Client: The target is the LeuA allosteric (dimerisation) domain-containing protein of 2-isopropylmalate synthase, from Gordonia.

Target sequence: MDWNGFTSTYAPEGSIRLGSWTIEPAARDQIDCRATLSIDDRTMSLHAKASGPISAMTSMLYDIGAPIQILSLHQRTSGDQVITFLLCENDDRQCWAAGFGASSDEASVNALIAGANRLLPTARL

Starting nanobody, numbered sequentially along the chain: QLQLVESGGGLVQAGGSMRLSCAASRNFAFFEMGWHRQAPGKQRELVAKIFYIFYDYADSVKGRFTISRDNTKNTVYLQMNSLKVEDTAVYYCAAEDWFTGELYWGQGTQVTVSS

Computed backbone of the complex, before any changes:
């Protein structure tokens, strides 16, 4: 499997796209996360208060009709990139998904979006 | 389970070049492949590692050594250029399972750089 085969399988683009996102500290060790998510050509602004960025993003995905449960998370650094591999589940369907970024949170959030796109292809590609 | 066999080691003069090969017994799609070395009286140290397009090198070998992989041959290479006496060591191929973290080692190949 080459790089193009790996990314097309585990980190596919799809109907759901993450735009910009920000995190601010909140009370009681929580964070306020704001993000833009696009489904096809429609962009939505979302907000979640959670214990961390992954929890915030799963809440946002639930709100747009893409509920994802994370069963396993593996993460490694290679060079200046972080690679996250998630075992994602919706109902009885499972898939592995990969995400990349300069930080653990960035790579994990990107992996989660890829997982949603693998499990819930709700729009035409 | 995963077997690794190194080849290509030997004696080389300082300033010379050498290529090491590591043949895996099966595909390594979900393994981070790497080369380590152990010089006499020292601990084993990472030289280079590769996972698809992601790679990393020890500072002491940057610009001189290149790791690469051939997925069709289940083989990883270490091209060593501008060799120095301090590069003398036993070189080991390693594979790390991405999910379990389990490490698999080859038997090692001796590289000796003479002045």
């Amino acid at each position: 499997m080459d790089w193009n085969g790996f990314t097309s399988t585990y980190a596919p683009e799809g109907s759901i796209r993450l735009g910009s996102w920000t995190i601010e500290p909140a009370a009681r060790d929580q964070i306020d996360c704001r993000a833009t998510l696009s489904i096809d050509d429609r962009t939505m602004s979302l907000h979640a208060k959670a214990s961390g960025p992954i929890s915030a993003m799963t809440s946002m995905l639930y709100d747009i009709g893409a509920p994802i449960q994370i069963l396993s998370l593996h993460q490694r650094t290679s060079g200046d990139q972080v690679i996250t591999f998630l075992l994602c589940e919706n109902d009885d369907r499972q898939c592995w998904a990969a995400g990349f970024g300069a930080s653990s949170d960035e790579a994990s959030v990107n992996a989660l979006i890829a997982g949603a796109n693998r499990l819930l292809p709700t729009a035409r590609l | 389970q995963l077997q690794l066999v190194e080849s290509g080691g030997g004696l080389v003069q300082a300033g010379g070049s050498m290529r090491l090969s590591c043949a895996a017994s099966r595909n390594f799609a979900f393994f981070e492949m790497g080369w380590h070395r152990q010089a006499p009286g020292k601990q084993r140290e990472l030289v280079a590692k590769i996972f698809y397009i992601f790679y990393d090198y020890a500072d002491s070998v940057k610009g001189r050594f290149t790791i690469s992989r051939d997925n069709t041959k289940n083989t990883v290479y270490l091209q060593m250029n501008s060799l120095k006496v301090e590069d003398t060591a036993v070189y080991y191929c390693a594979a790390e399972d991405w999910f379990t973290g389990e490490l698999y080692w080859g038997q090692g190949t001796q590289v000796t750089v003479s002045s």

Consultant: All structures and outcomes here are computed predictions, with nothing measured experimentally.

Client: What does Y55T, in the binder's CDR2, do in the first round?

Consultant: It is expected to enhance affinity, and the variant becomes the parent sequence. Tyrosine only grazes target S78 and G79, and threonine only G79. However, binder E32 gains a hydrogen bond to target S78, and binder D56 to the G79 backbone. Binder N71 also settles against target M1, while binder F51 leaves target F6. A smaller side chain may let its neighbours approach.

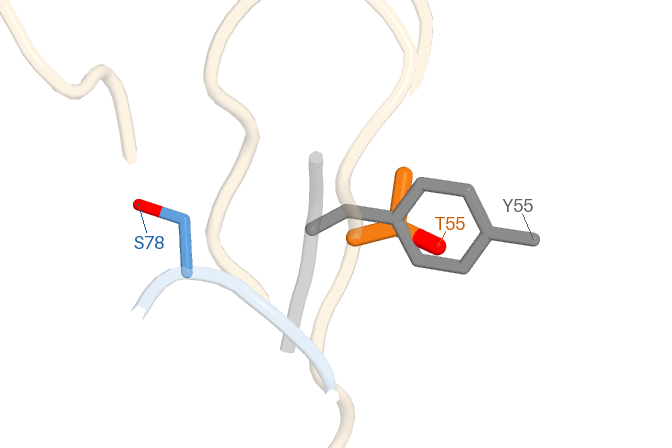
Y55T beside target S78, with the old side chain gray, the new one orange and the target blue. Here and below, any dashes link polar atoms that lie close in one sampled model; the discussion ignores those that don't recur across predictions.

Client: What about F54V, next door?

Consultant: It ranks far lower. The binder's phenylalanine lies against target W3, S78, Q81, I83 and F100, bridging a helix and strands. With valine, the binder has no reliable placement, plausibly because the side chain is too short to span that surface.

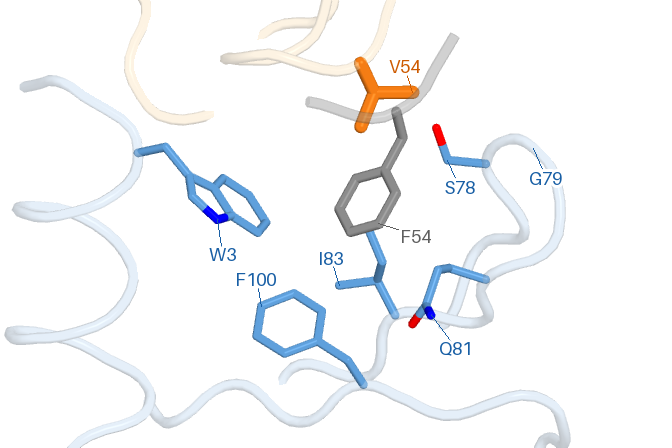
F54V among target W3, S78, Q81, I83 and F100.

Client: And Y52L, in the same loop?

Consultant: The modelled interface deteriorates sharply. Binder Y52 covers target D2, W3 and F6, and the leucine variant cannot be positioned with confidence. Leucine is hydrophobic too, so this patch may need the flat ring, its hydroxyl or both.

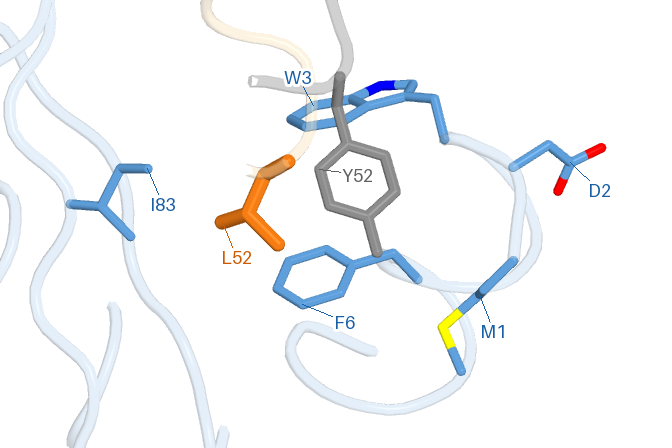
Y52L near target M1, D2, W3, F6 and I83.

Client: How does the CDR2 swap I53T fare?

Consultant: It is expected to reduce affinity greatly. Both side chains rest against target W3, while binder F51 regains target F6 and binder E32 loses its hydrogen bond to target S78. Threonine is branched like isoleucine but smaller and polar, so it probably offers the tryptophan less nonpolar surface.

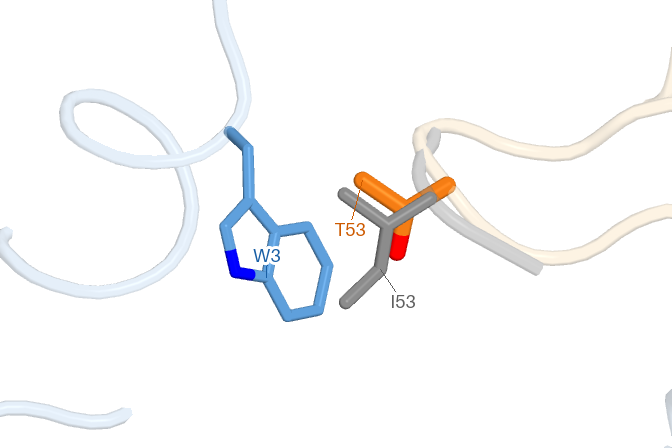
I53T beside target W3.

Client: What happens with G101S, in CDR3?

Consultant: The modelled interface improves, so the parent sequence now holds Y55T + G101S. Glycine only brushes target R76, whereas serine forms a hydrogen bond with it. A small polar group suits an arginine neighbour, and this bond may outweigh the loss of the one between binder E32 and target S78.

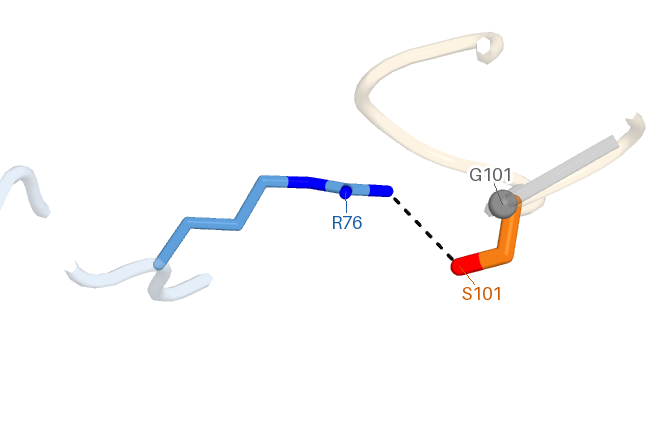
G101S beside target R76.

Client: How about F54L + S101P together?

Consultant: The pair ranks lower. Binder L54 keeps target W3, S78, Q81 and I83 but misses F100, and proline gives up the hydrogen bond to target R76. Binder W98 also loses its backbone bond to R76, and binder N71 its packing against target M1. Either swap could be responsible.

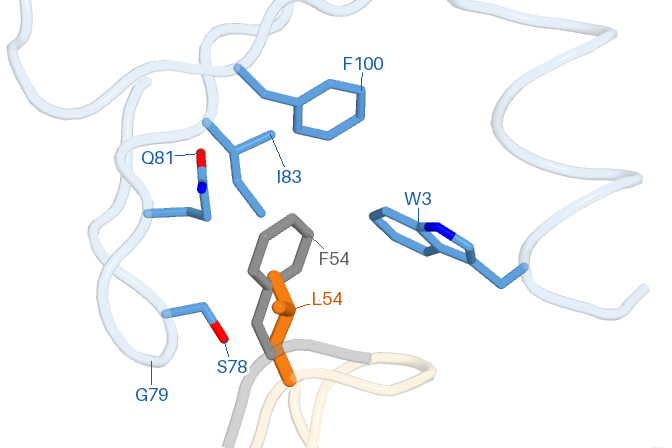
F54L among target W3, S78, Q81, I83 and F100.

Client: What does W98Q do in CDR3?

Consultant: A large reduction in affinity is predicted. Binder W98 spreads across target strand residues H74, Q75, R76, I83 and F85, with a backbone hydrogen bond to R76. Glutamine yields no dependable pose, presumably because a narrow polar side chain cannot replace that broad ring system.

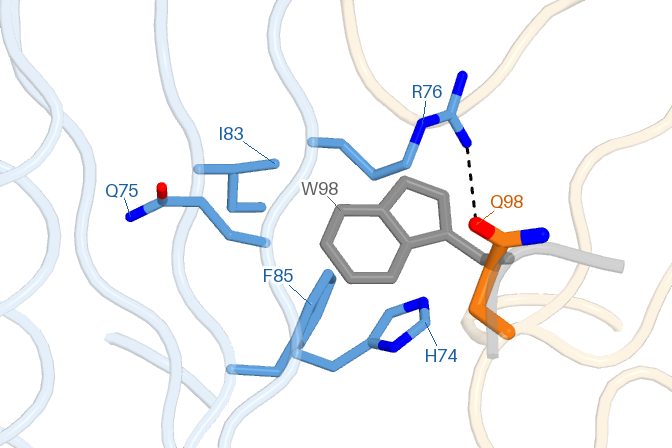
W98Q among target H74, Q75, R76, I83 and F85.

Client: And reversing a CDR1 charge with E32R?

Consultant: That ranks much lower. Binder E32 sits at the fringe of target R76 and S78, yet with arginine the binder's placement becomes uncertain. A longer, positive side chain may crowd the site or repel R76.

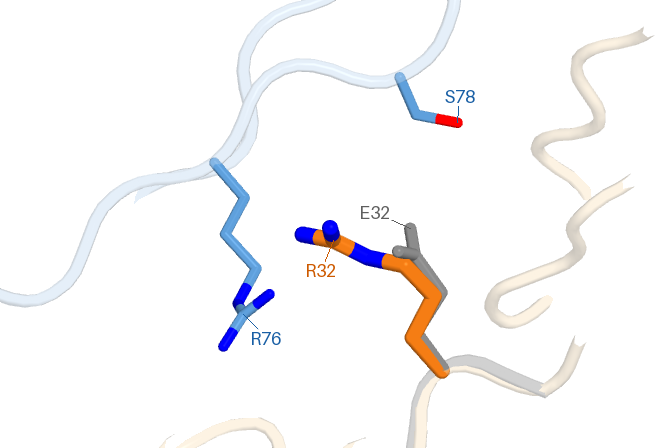
E32R laid onto the parent's pose, near target R76 and S78.

Client: What comes of F99T, in CDR3?

Consultant: The ranking is essentially unchanged, and the parent sequence keeps F99. Its ring lies against target H74, F85 and W96, while threonine hydrogen-bonds to W96 in a shifted pose. Binder A29 now reaches target Y10, and binder F30 reaches target F6 and W96. In exchange, binder F51 loses target I83, and binder F54 loses target Q81 and F100. The gains and losses may cancel.

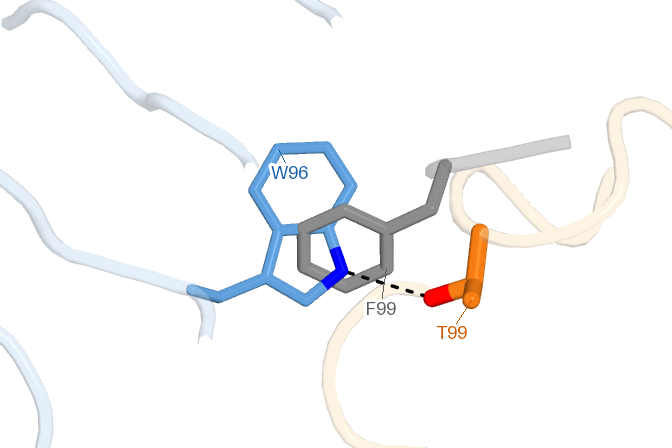
F99T beside target W96, with the old binder laid onto the new pose.

Client: Back in CDR2, what about I53W?

Consultant: The modelled interface deteriorates severely. Isoleucine fits against target W3, but tryptophan leaves no convincing arrangement of the complex, perhaps through crowding. Taken with I53T, this suggests a place for a medium-sized nonpolar side chain.

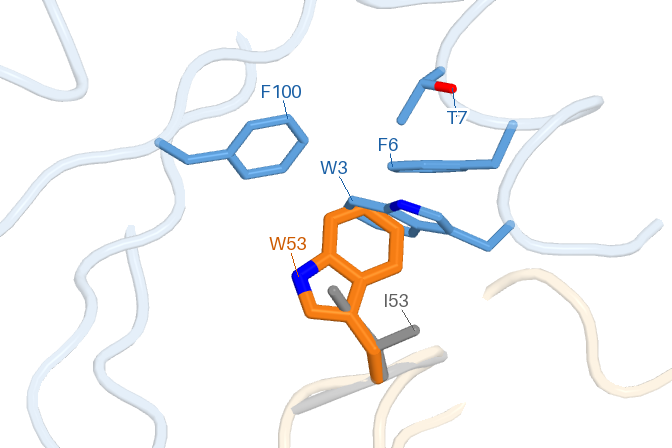
I53W laid onto the parent's pose, near target W3, F6, T7 and F100.

Client: How does F54I compare with the parent sequence?

Consultant: It ranks far lower. Isoleucine retains target S78, Q81 and I83 but loses the aromatic W3 and F100. Binder E32 bonds to target S78 again and binder D56 leans on target G79, without making up the difference. Position 54 seems to need reach and shape as well as hydrophobicity.

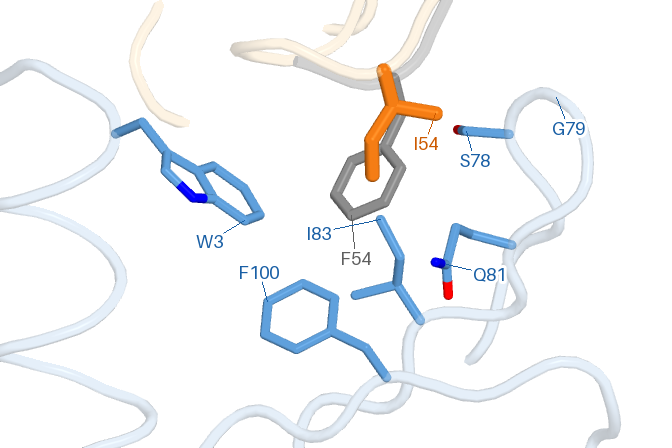
F54I among target W3, S78, Q81, I83 and F100.

Client: What about Y52K + D56I, both in CDR2?

Consultant: Together they are expected to reduce affinity steeply. In the parent, binder Y52 covers target D2, W3 and F6, and binder D56 lies at the edge of target G79; the variant has no trustworthy pose. Losing the ring is a plausible cause given Y52L, but this round cannot separate the swaps.

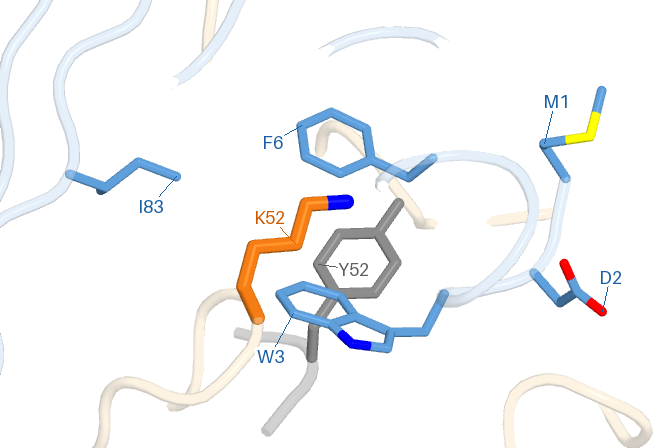
Y52K near target M1, D2, W3, F6 and I83.

Client: And A29D + D97P, in CDR1 and CDR3?

Consultant: This pair ranks higher, and both join the parent sequence. Binder A29 has no consistent partner, whereas aspartate nestles against target M1 and hydrogen-bonds to its backbone. Binder P97 preserves the backbone bond to target R76 and may stiffen the loop. Binder E32 gains a salt bridge to R76, and binder K49 a hydrogen bond to the backbone of target T77. Meanwhile, binder W98 and S101 lose their hydrogen bonds to R76, and binder F54 leaves target S78. Neither swap can be credited alone.

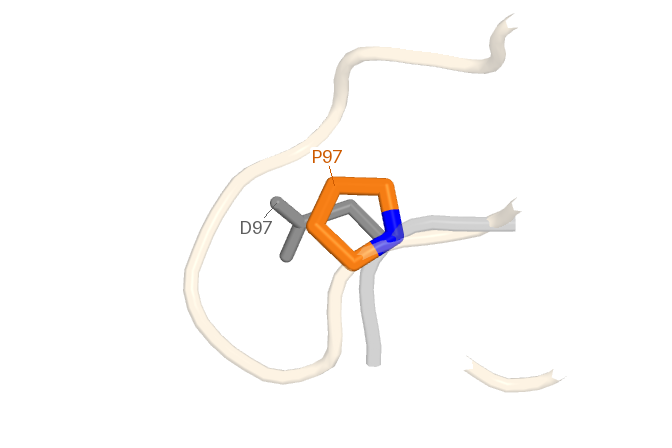
D97P, with no target residue near enough to be drawn.

Client: What does I53K + W98F do?

Consultant: The modelled interface deteriorates badly. Lysine still meets target W3, and phenylalanine still meets target H74, Q75, R76, I83 and F85. Binder F98 and T100 even gain backbone hydrogen bonds to R76, so the contacts do not explain the drop.

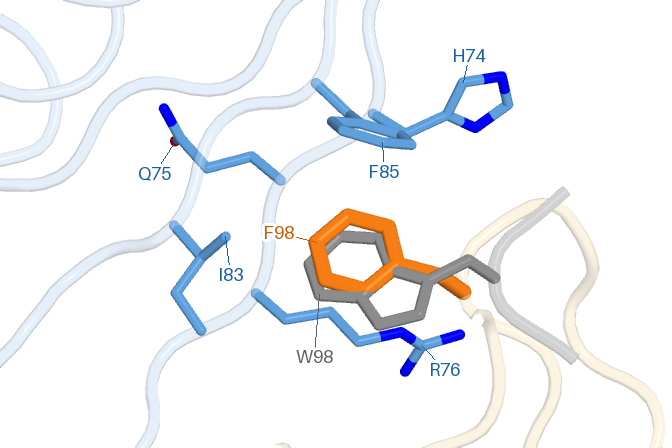
W98F, from the paired swap, among target H74, Q75, R76, I83 and F85.

Client: How does F99Q fare?

Consultant: It is predicted to reduce affinity substantially. The ring's packing against target H74, F85 and W96 gives way to glancing contact with H74, R76 and W96. Binder F30 loses target F85, and binder K49 and D56 lose their bonds to the target backbone, although binder F54 gains target S78 and binder W98 gains target W96. Since F99T is tolerated in an earlier parent, the cost of removing this ring may depend on whether the pose can compensate.

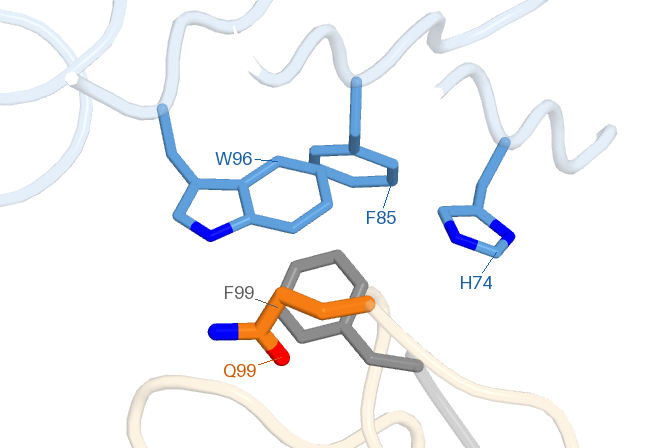
F99Q near target H74, F85 and W96.

Client: What about W98F by itself?

Consultant: It ranks far lower. The smaller ring holds target R76, I83 and F85 but lets go of H74 and Q75, suggesting that tryptophan's full breadth matters. This swap is damaging without I53K, so the lysine's own effect remains unknown.

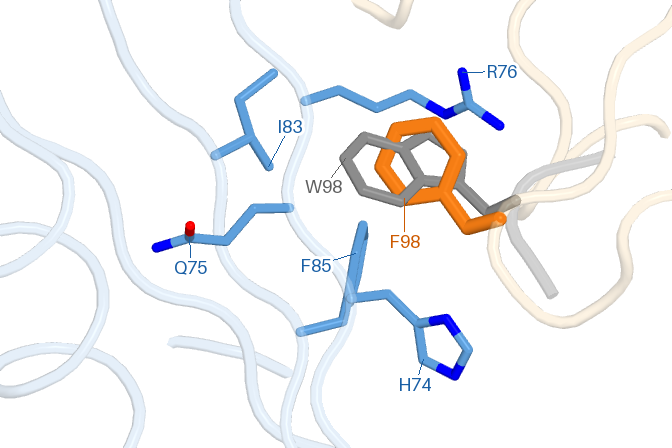
W98F alone, among target H74, Q75, R76, I83 and F85.

Client: What happens with F51V, in CDR2?

Consultant: The modelled interface deteriorates greatly. Binder F51 sits against target F6, I83 and F85, a hydrophobic patch joining helix and strand. Valine gives no credible placement, probably because it leaves too much of that space empty.

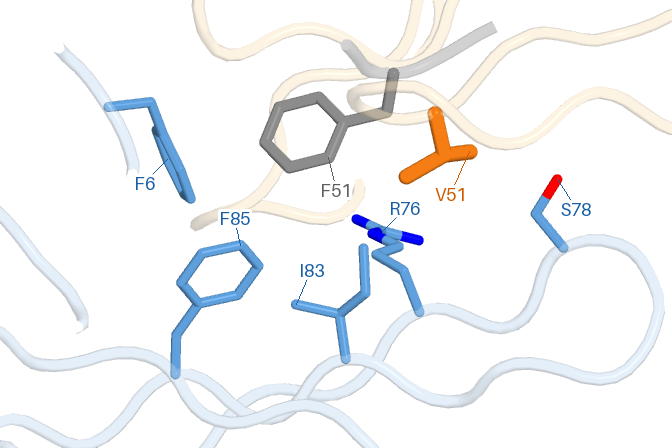
F51V near target F6, R76, S78, I83 and F85.

Client: And F51L?

Consultant: Affinity is again expected to be sharply reduced. Leucine keeps only target F85. Binder F54 also loses target F100, and binder K49 and R69 lose their hydrogen bonds to the backbones of target T77 and M1, respectively. The ring at 51 may help seat the surrounding interface.

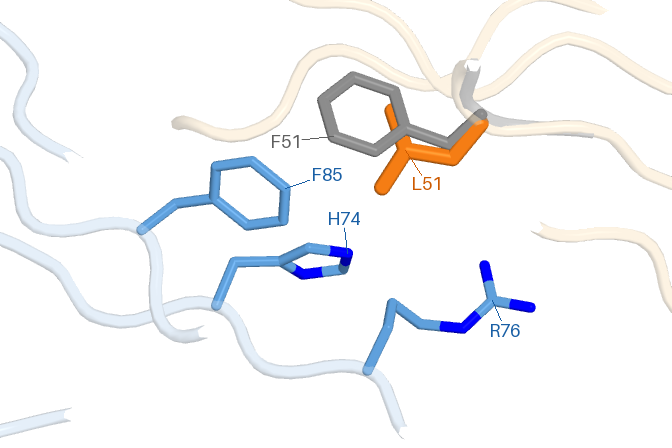
F51L near target H74, R76 and F85, with the old binder laid onto the new pose.

Client: Which design ranks highest overall?

Consultant: The one carrying A29D + Y55T + D97P + G101S. It ranks far higher than the start, and its interface is predicted with confidence.

Its sequence is: QLQLVESGGGLVQAGGSMRLSCAASRNFDFFEMGWHRQAPGKQRELVAKIFYIFTDYADSVKGRFTISRDNTKNTVYLQMNSLKVEDTAVYYCAAEPWFTSELYWGQGTQVTVSS

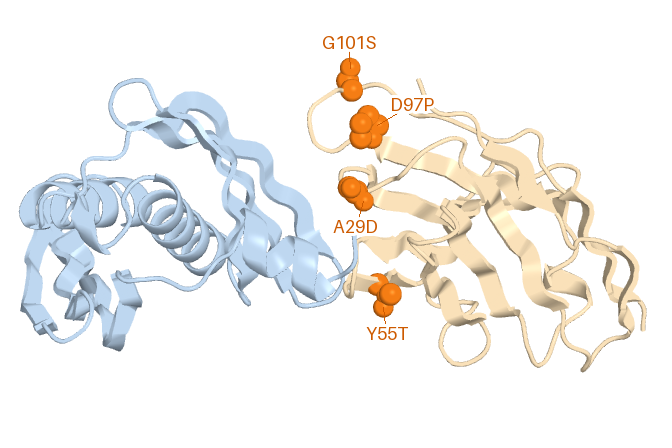
The whole final complex, with the target pale blue, the binder pale orange and the side chains that differ from the start as orange spheres.

Client: What does this target want from a binder?

Consultant: The predictions favor broad aromatic side chains over its hydrophobic helix and strand surface. In CDR2, that means F51 against target F6, I83 and F85, Y52 over the target's N-terminal residues, and F54 spanning target W3, I83 and F100, with the medium-sized, nonpolar I53 beside target W3. In CDR3, it means W98 across the strands. Binder F30 and F99 extend the cover around target F85.

Around that core, they favor polar partners: binder E32 and E96 form salt bridges with target R76, while binder D29, K49, D56 and R69 hydrogen-bond to the target backbone. Small hydroxyl side chains suit binder positions 55 and 101, and P97 is favored in combination with D29.

The binder changes to avoid, by these predictions, are smaller side chains at 51, 52, 54 or 98, even hydrophobic ones, a polar or bulky residue at 53, glutamine at 99, and arginine at 32, close to target R76.